# Substitutions in a minibinder against a Variovorax acyl dehydratase

The target is an acyl dehydratase from Variovorax sp. HW608.

Target sequence: MGWYYEDFTPGRSIVTPRRTITEADVIGFAGLSGDFNPLHVDELFAREAGYGGRIAHGPMVLGMALGMGAQAGLFSGTVLGMLGVQWAFHSPVRAGDTLHAVISVAGARTTRKPGRGIVDLRFEIRSATQELVQSGQCQIMFACRTNRDMEQVAVQ

Starting binder, 69 residues: DDDDEDEEDEDEKAFESMFSIMRKLRGDDDDISIDDFILFFILKMHRKLQNAGYAGYPGSTVTLRFGSS

Backbone model:
Amino acid sequence: MGWYYEDFTPGRSIVTPRRTITEADVIGFAGLSGDFNPLHVDELFAREAGYGGRIAHGPMVLGMALGMGAQAGLFSGTVLGMLGVQWAFHSPVRAGDTLHAVISVAGARTTRKPGRGIVDLRFEIRSATQELVQSGQCQIMFACRTNRDMEQVAVQ
Amino acid sequence: DDDDEDEEDEDEKAFESMFSIMRKLRGDDDDISIDDFILFFILKMHRKLQNAGYAGYPGSTVTLRFGSS
């Protein structure tokens, strides 16, 4: 089981497993998004544009950050929904880059309905050289541990 | 005080609005998973960023929040 609302206490943070970006990831996201901008799919174009080669779509990394959080055990069976995302892009990401996330509790608040609460999770996405390539926050509604009957409403 | 109550109402409205949208996008009674929420936000974020050209260029930001006008 993932973390419940009560597990997200002030000052708590985790470091996720690492993931290496592949060319297949980038082309896969181009297909998923329909975004075939030559910066993502044309090596010569990307070099001429000053990026040194093809770069990943920025939003792909958000998906990977959430996936690495799930791999770290945060989200399984305890997430009821997502309410918002605020995200900043600092540096390009390329195939061959190995990323990890530092995920910390930026805030937590109850809602009008019992048995659930909203956590603001802060993400710092870092390269192997510790460069901050992206950062942001997500507002995610979690089930409370004290209401076990809420398992049937949790999002998988 | 009243601000706290208003925020809680907005959060619940945002959740119900998001859940309603996810139901329509799935087009059935199947359970909605966290993967559905993740995919929705990624694609909506991408579309918003793509209108400015290179989606996620250095220095750019994006904000998405449901339940606010």
């Amino acid at each position: 089981m993932g973390w419940y609302y009560e597990d997200f206490t002030p000052g708590r943070s985790i470091v996720t497993p690492r993931r290496t970006i592949t060319e297949a990831d980038v082309i896969g996201f181009a297909g998923l998004s329909g975004d075939f901008n030559p910066l993502h799919v044309d090596e010569l174009f990307a070099r001429e544009a000053g990026y040194g080669g093809r770069i990943a779509h920025g939003p792909m990394v958000l998906g990977m950050a959430l996936g690495m959080g799930a791999q770290a055990g945060l989200f399984s069976g305890t997430v009821l929904g997502m309410l918002g995302v605020q995200w900043a892009f600092h540096s390009p990401v390329r195939a061959g880059d190995t990323l990890h996330a530092v995920i910390s509790v930026a805030g937590a608040r109850t809602t009008r309905k019992p048995g659930r609460g909203i956590v603001d999770l802060r993400f710092e996405i870092r390269s192997a050289t510790q460069e901050l390539v992206q950062s942001g926050q997500c507002q995610i509604m979690f089930a409370c541990r004290t209401n076990r009957d809420m398992e049937q409403v949790a999002v998988q | 005080d009243d601000d706290d109550e208003d925020e809680e109402d907005e959060d619940e409205k945002a959740f119900e609005s998001m859940f309603s949208i996810m139901r329509k996008l799935r087009g059935d009674d199947d359970d909605i998973s966290i993967d559905d929420f993740i995919l929705f936000f990624i694609l909506k974020m991408h579309r918003k960023l793509q209108n400015a050209g290179y989606a996620g260029y250095p220095g750019s930001t994006v904000t998405l929040r449901f339940g606010s006008s």

All structures here are computed, as is every judgment of whether a change strengthens, weakens or preserves binding; nothing was measured.

Candidate 1 is D9->E + F66->M. Binder D9 forms a salt bridge with target R112, and F66 makes a backbone hydrogen bond to target L83. The pair is predicted to destabilize the complex relative to the starting design, our baseline. M66 keeps the backbone bond and rests against L83, but E9 only grazes R112, and binder E12 loses target T111. The longer acid may unsettle this polar patch, though either substitution could be responsible.

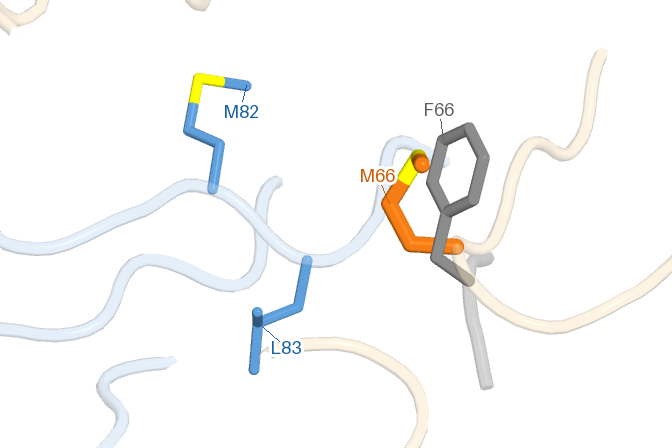
F66->M beside target M82 and L83, with the old side chain in gray, the new one in orange and target residues in blue. Here and below, any dashes link polar atoms that lie close in one sampled model; only those that persist from model to model count as bonds in the text.

Candidate 2 is D11->M + L49->W. D11, in the binder's first helix, pairs with target R109 and touches I118; L49, in a loop, lies against target P59 and F89. This binder is predicted to underperform the baseline badly, and no reliable pose emerges. Methionine cannot form the salt bridge and tryptophan may be too bulky, but their effects cannot be separated.

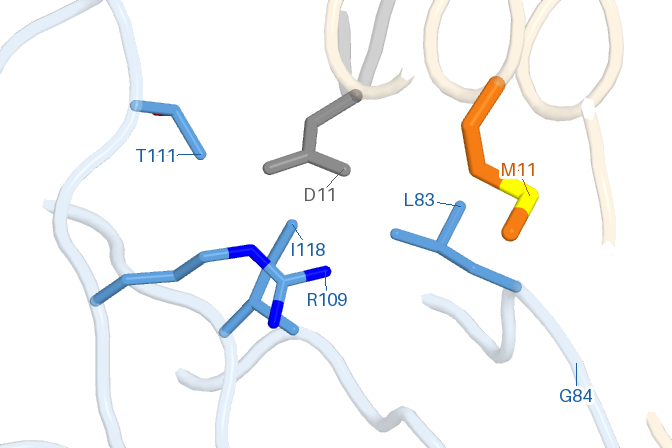
D11->M laid onto the earlier design's pose, with target L83, R109, T111 and I118.

Candidate 3 is M45->F. M45 extends from the binder's second helix to target P59, L62, V85 and W87. The substitution produces much looser predicted binding, with no dependable placement on the target. Both residues are hydrophobic, so shape is the likely issue: methionine can bend into a space that a rigid ring may not fit.

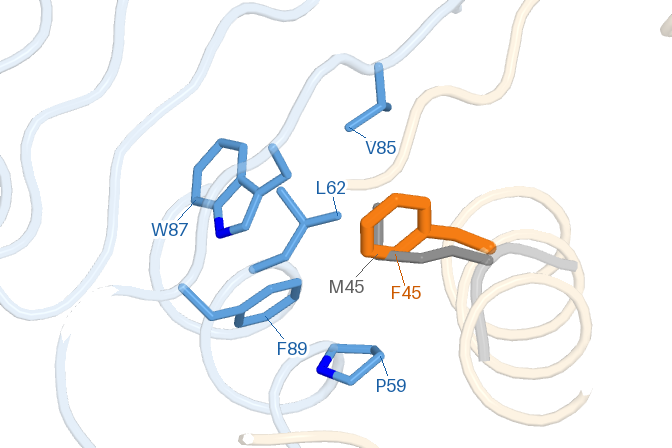
M45->F with target P59, L62, V85, W87 and F89.

Candidate 4 is F15->S + F41->Y. Binder F15 sits among target L80, G81, L83, R116 and M141, while F41 covers target M82 through V85. Computationally, this binder compares very unfavorably with the baseline, and its pose is uncertain. Serine gives up a broad nonpolar surface and tyrosine brings a hydroxyl into a closely packed site; either could be costly.

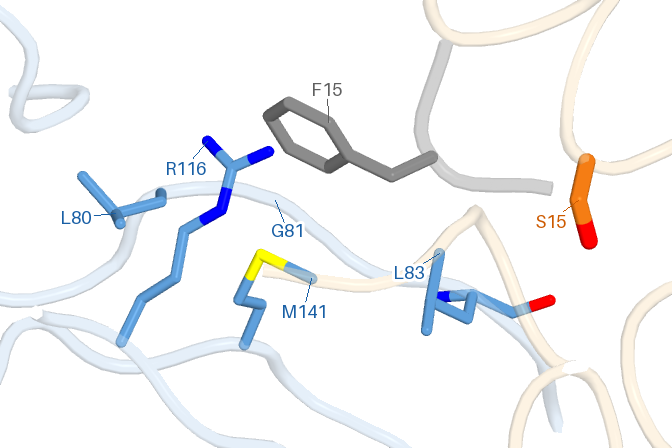
F15->S laid onto the earlier design's pose, with target L80, G81, L83, R116 and M141.

Candidate 5 is L49->A, shortening the binder side chain that meets target P59 and F89. For predicted binding, this is detrimental. Alanine makes no persistent contact, and binder Y54 also slips off target Y51 and I55. Leucine probably both fills a hydrophobic gap and steadies the loop that follows.

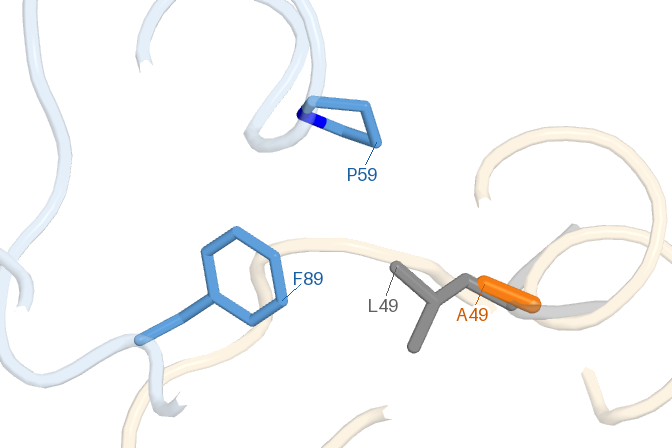
L49->A with target P59 and F89.

Candidate 6 is S33->T + F37->M. Binder S33 is a loop residue without a lasting target contact; F37, in the second helix, lies against target G81 and M82. The pair is predicted to stabilize the complex and becomes the baseline. T33 still has no regular partner, M37 touches the same residues as before, and some contacts from binder M45 and Y54 disappear. The contacts do not explain the gain, and neither substitution can claim it alone.

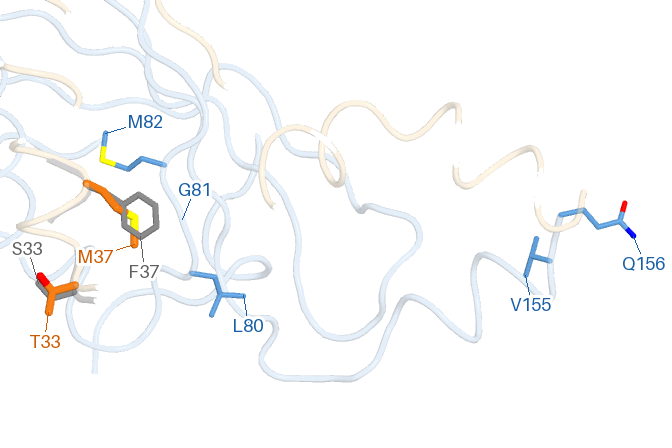
F37->M and S33->T with target L80, G81, M82, V155 and Q156.

Candidate 7 is E5->I + F41->A. Binder E5 has no consistent contact, whereas F41 spans target M82 through V85. This binder is predicted to fall far short of the baseline. I5 just brushes target R112, and A41 retains only a faint contact with M82. The space vacated by the ring is the likelier cause, although the contacts made by the binder's acidic N-terminal region also rearrange.

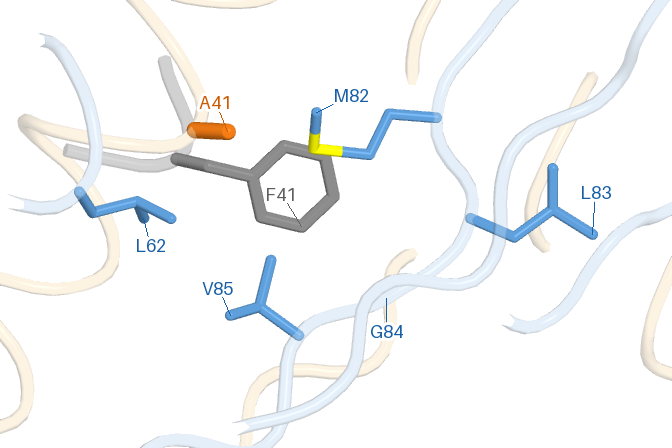
F41->A with target L62, M82, L83, G84 and V85.

Candidate 8 is M37->Q, replacing the binder methionine that rests on target G81 and M82. It produces looser predicted binding than the baseline. Glutamine hydrogen-bonds to the M82 backbone but loses the packing. The two side chains are similar in length, so this site seems to value nonpolar contact above a hydrogen bond that water could also supply.

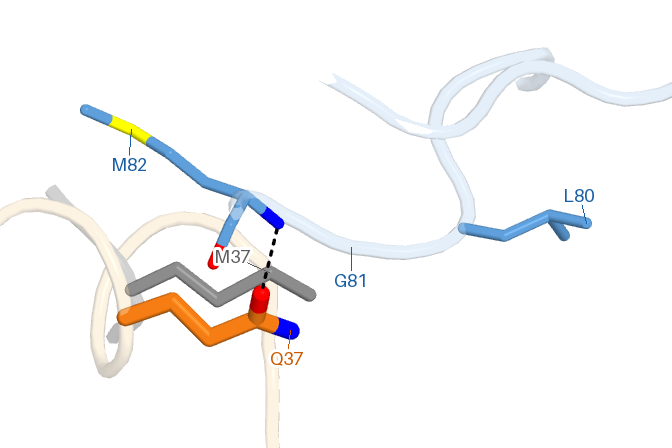
M37->Q with target L80, G81 and M82.

Candidate 9 is F15->Q + L43->K. Binder F15 occupies the patch around target L80, L83 and M141, and L43 touches target L32 and S33. In the computation, this binder compares unfavorably with the baseline. Q15 keeps M141 and hydrogen-bonds to the L80 backbone, while K43 keeps only L32. Both substitutions trade hydrophobic surface for polarity, which probably explains the decline.

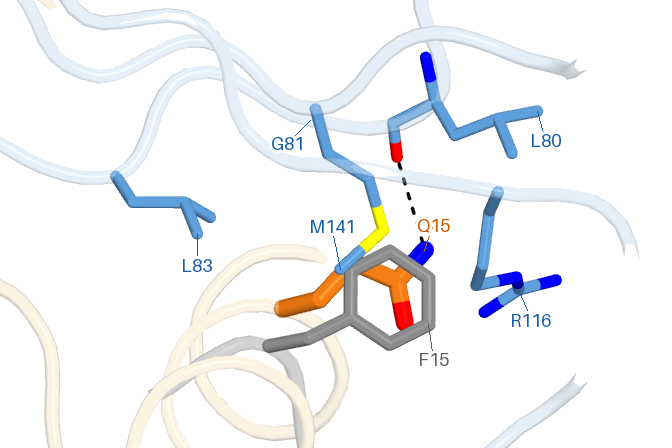
F15->Q with target L80, G81, L83, R116 and M141.

Candidate 10 is I42->S + S60->A. Binder I42 contacts target F29, P59, L62 and G63; S60, in the binder's strand, makes a backbone hydrogen bond to target F89. For predicted binding, the pair is about neutral, and the baseline stays. S42 holds only F29, while A60 keeps its backbone bond and adds packing against F89. A gain may offset a loss, or position 42 may be more tolerant than it looks.

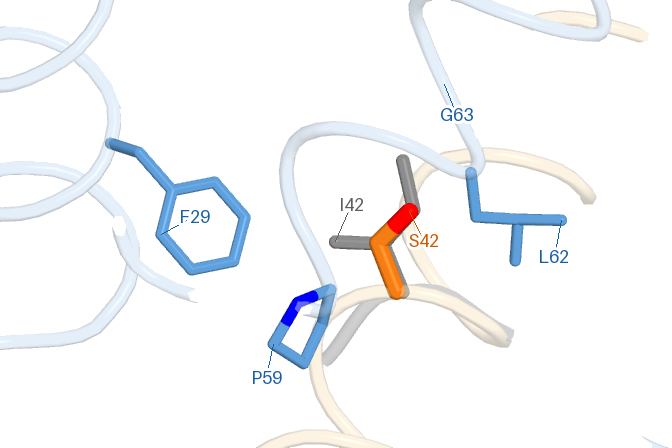
I42->S with target F29, P59, L62 and G63.

Candidate 11 is D11->M + Y54->F. Binder D11 pairs with target R109 and touches I118, while Y54 has no persistent contact in this baseline. The pair is predicted to destabilize the complex severely, leaving no trustworthy pose. D11->M has now accompanied this result with two different partners, which points toward the lost salt bridge without proving it.

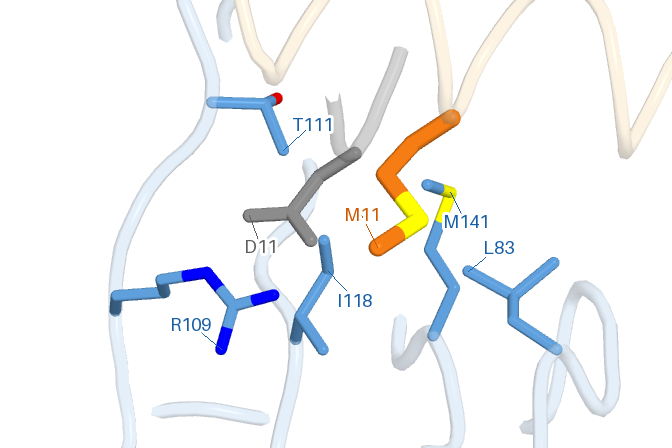
D11->M with target L83, R109, T111, I118 and M141.

Candidate 12 is Y57->S, in the loop before the binder's strand, where the tyrosine leans on target Y51. This binder is predicted to outperform the baseline and replaces it. Serine itself only skims target F89, but binder Y54 regains target H40 and I55, and A55 forms a backbone hydrogen bond with target G58. The benefit looks indirect: removing the ring may let the rest of the loop settle.

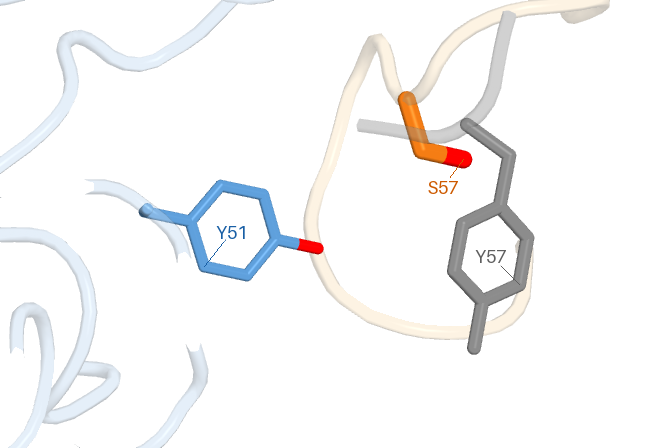
Y57->S with target Y51.

Candidate 13 is G56->L. This binder loop glycine lightly touches target G58 and F89. The substitution produces looser predicted binding than the new baseline. Leucine finds no stable partner, and contacts shift elsewhere, with binder I42 losing target L62 and M45 losing W87. Glycine may permit a backbone turn that leucine makes less comfortable.

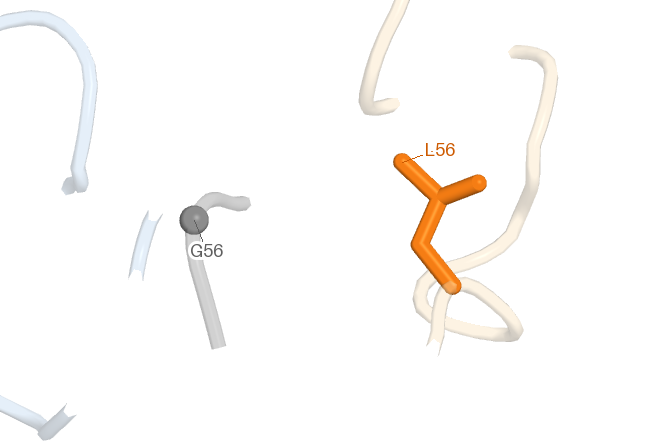
G56->L, with the old binder laid onto the new pose and no target residue near enough to draw.

Candidate 14 is E12->I + F41->Y. Binder E12 hydrogen-bonds to target T111, touches K113 and forms a salt bridge with R116; F41 lies along target M82 through V85. Computationally, this binder fares far worse than the baseline. I12 keeps none of those contacts, while Y41 retains most of the packing and adds hydrogen bonds to the backbone of M82, L83 and G84. Those bonds evidently do not rescue the pair. Losing the glutamate is a plausible cause, but tyrosine also appeared in candidate 4 and remains suspect.

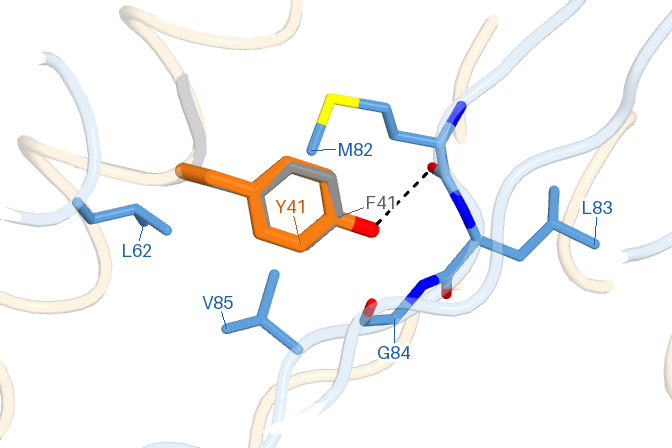
F41->Y with target L62, M82, L83, G84 and V85.

Candidate 15 is P58->Y. Binder P58, just before the strand, rests against target H90, S91 and P92. The substitution is detrimental to predicted binding. Tyrosine touches the same residues, but binder Y54 loses target L39 and H40. Proline's contribution may therefore lie in constraining the loop's backbone.

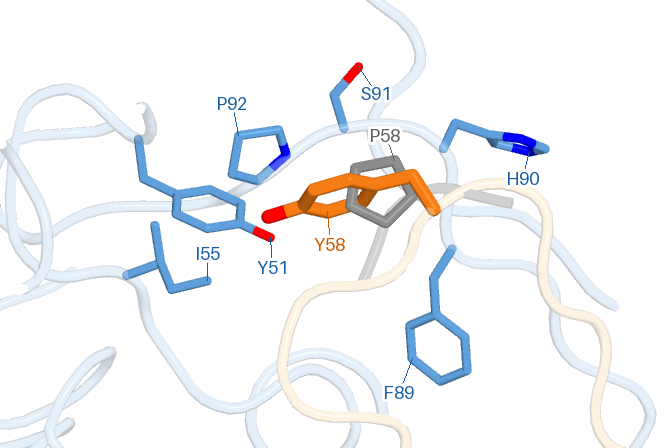
P58->Y with target Y51, I55, F89, H90, S91 and P92.

Candidate 16 is F15->R + M37->Q. Binder F15 contacts target L80, G81, L83, R116 and M141, and M37 contacts G81 and M82. The pair is predicted to destabilize the complex greatly. R15 keeps M141 but brings positive charge close to R116, and Q37 again bonds to the M82 backbone. Glutamine alone cost less against an earlier baseline, so arginine probably adds a penalty through repulsion and lost packing.

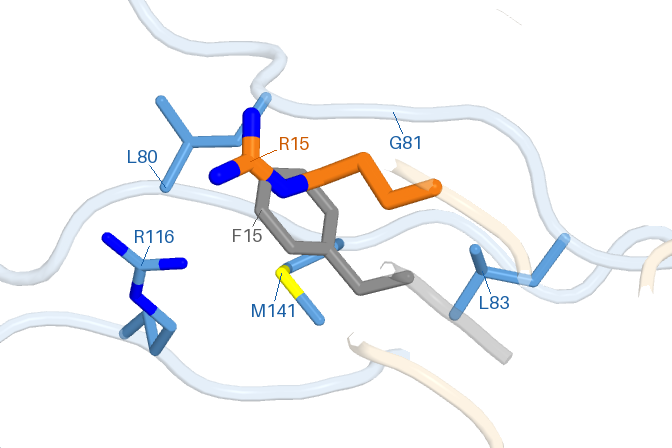
F15->R with target L80, G81, L83, R116 and M141.

Candidate 17 is I38->T + P58->I. Binder I38, in the second helix, touches target L66, and P58 meets target H90 through P92. This binder is predicted to underperform the baseline. T38 keeps L66 and I58 keeps S91 and P92, but the backbone bond between binder A55 and target G58 disappears. That fits a structural role for proline, though the more polar threonine may contribute.

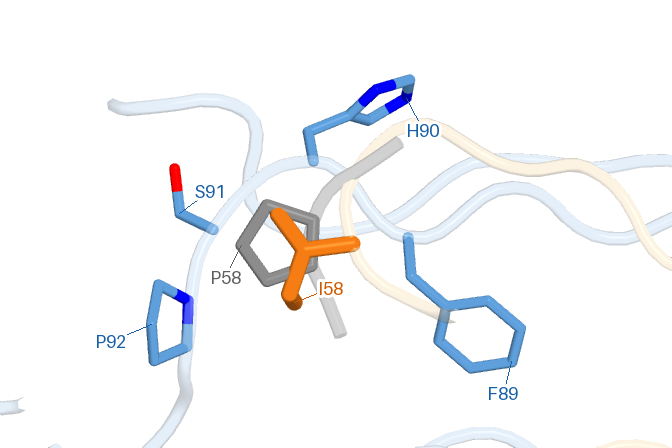
P58->I with target F89, H90, S91 and P92.

Candidate 18 is P58->L + F66->D. Binder P58 sits against target H90 through P92; F66, just past the strand's other end, both contacts target L83 and bonds to its backbone. Together they produce much looser predicted binding. L58 loses P92, and D66 gives up the backbone bond and scarcely reaches L83. Disturbing both ends of the strand, with a charge beside a hydrophobic residue, may explain the size of the drop.

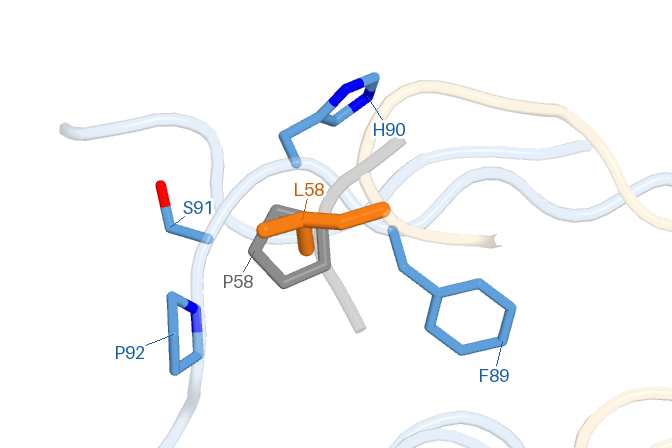
P58->L with target F89, H90, S91 and P92.

Candidate 19 is A14->G. Binder A14, in the first helix, sets its methyl group against target L83. Computationally, this binder compares unfavorably with the baseline. Glycine hardly contacts L83, and binder I34 and M37 lose target F75 and M82, respectively. The missing methyl and glycine's low helix propensity could both matter.

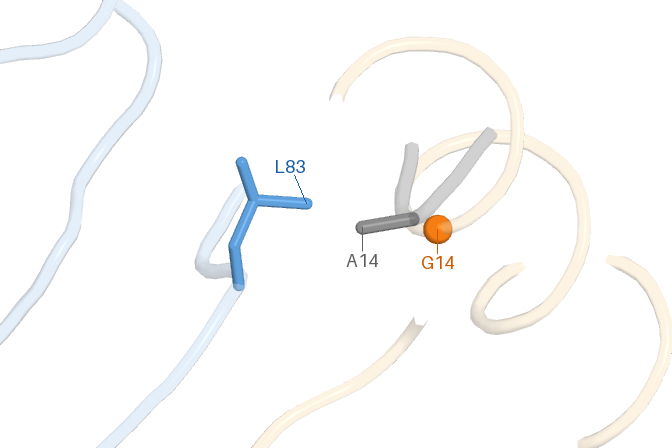
A14->G with target L83.

The best design overall is candidate 12, carrying S33->T + F37->M + Y57->S. It is predicted to bind far better than the starting design, with a confidently modelled interface.

Final binder: DDDDEDEEDEDEKAFESMFSIMRKLRGDDDDITIDDMILFFILKMHRKLQNAGYAGSPGSTVTLRFGSS

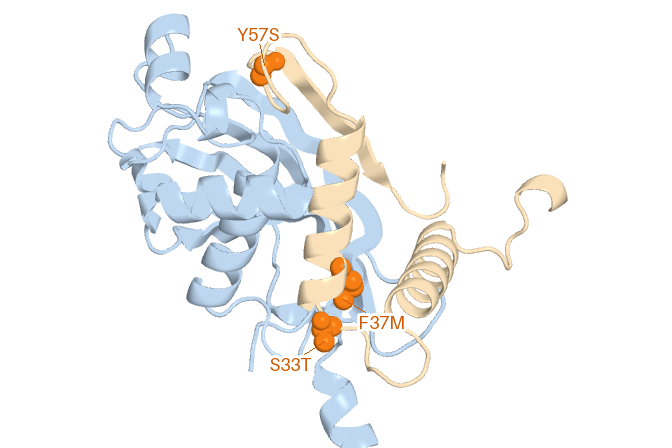
The final complex, with the target in pale blue, the binder in pale orange and side chains that differ from the start as orange spheres.

For this target, the predictions favor hydrophobic cover over its L80 to W87 stretch and the neighboring helix at P59 and L62. On the binder, that means phenylalanine at 15 and 41, alanine at 14, methionine at 37, flexible methionine at 45 and leucine at 49. Binder H46 hydrogen-bonds to target D35, though it was never varied. Binder residues 59 to 66 run alongside target L83 to F89, joined by backbone hydrogen bonds, and the loop leading into them does best with glycine at 56, a small serine at 57 and proline at 58. Acidic side chains at binder 11 and 12 complement target R109 and R116.

The predictions argue against a rigid ring at binder 45, shrinking 14, 41 or 49, trading nonpolar packing at 15 or 37 for hydrogen bonds, removing the acids, and placing positive charge near target R116 or negative charge against L83. The evidence at binder 11, 12, 15, 41 and 66 comes only from paired substitutions, so those preferences are less certain.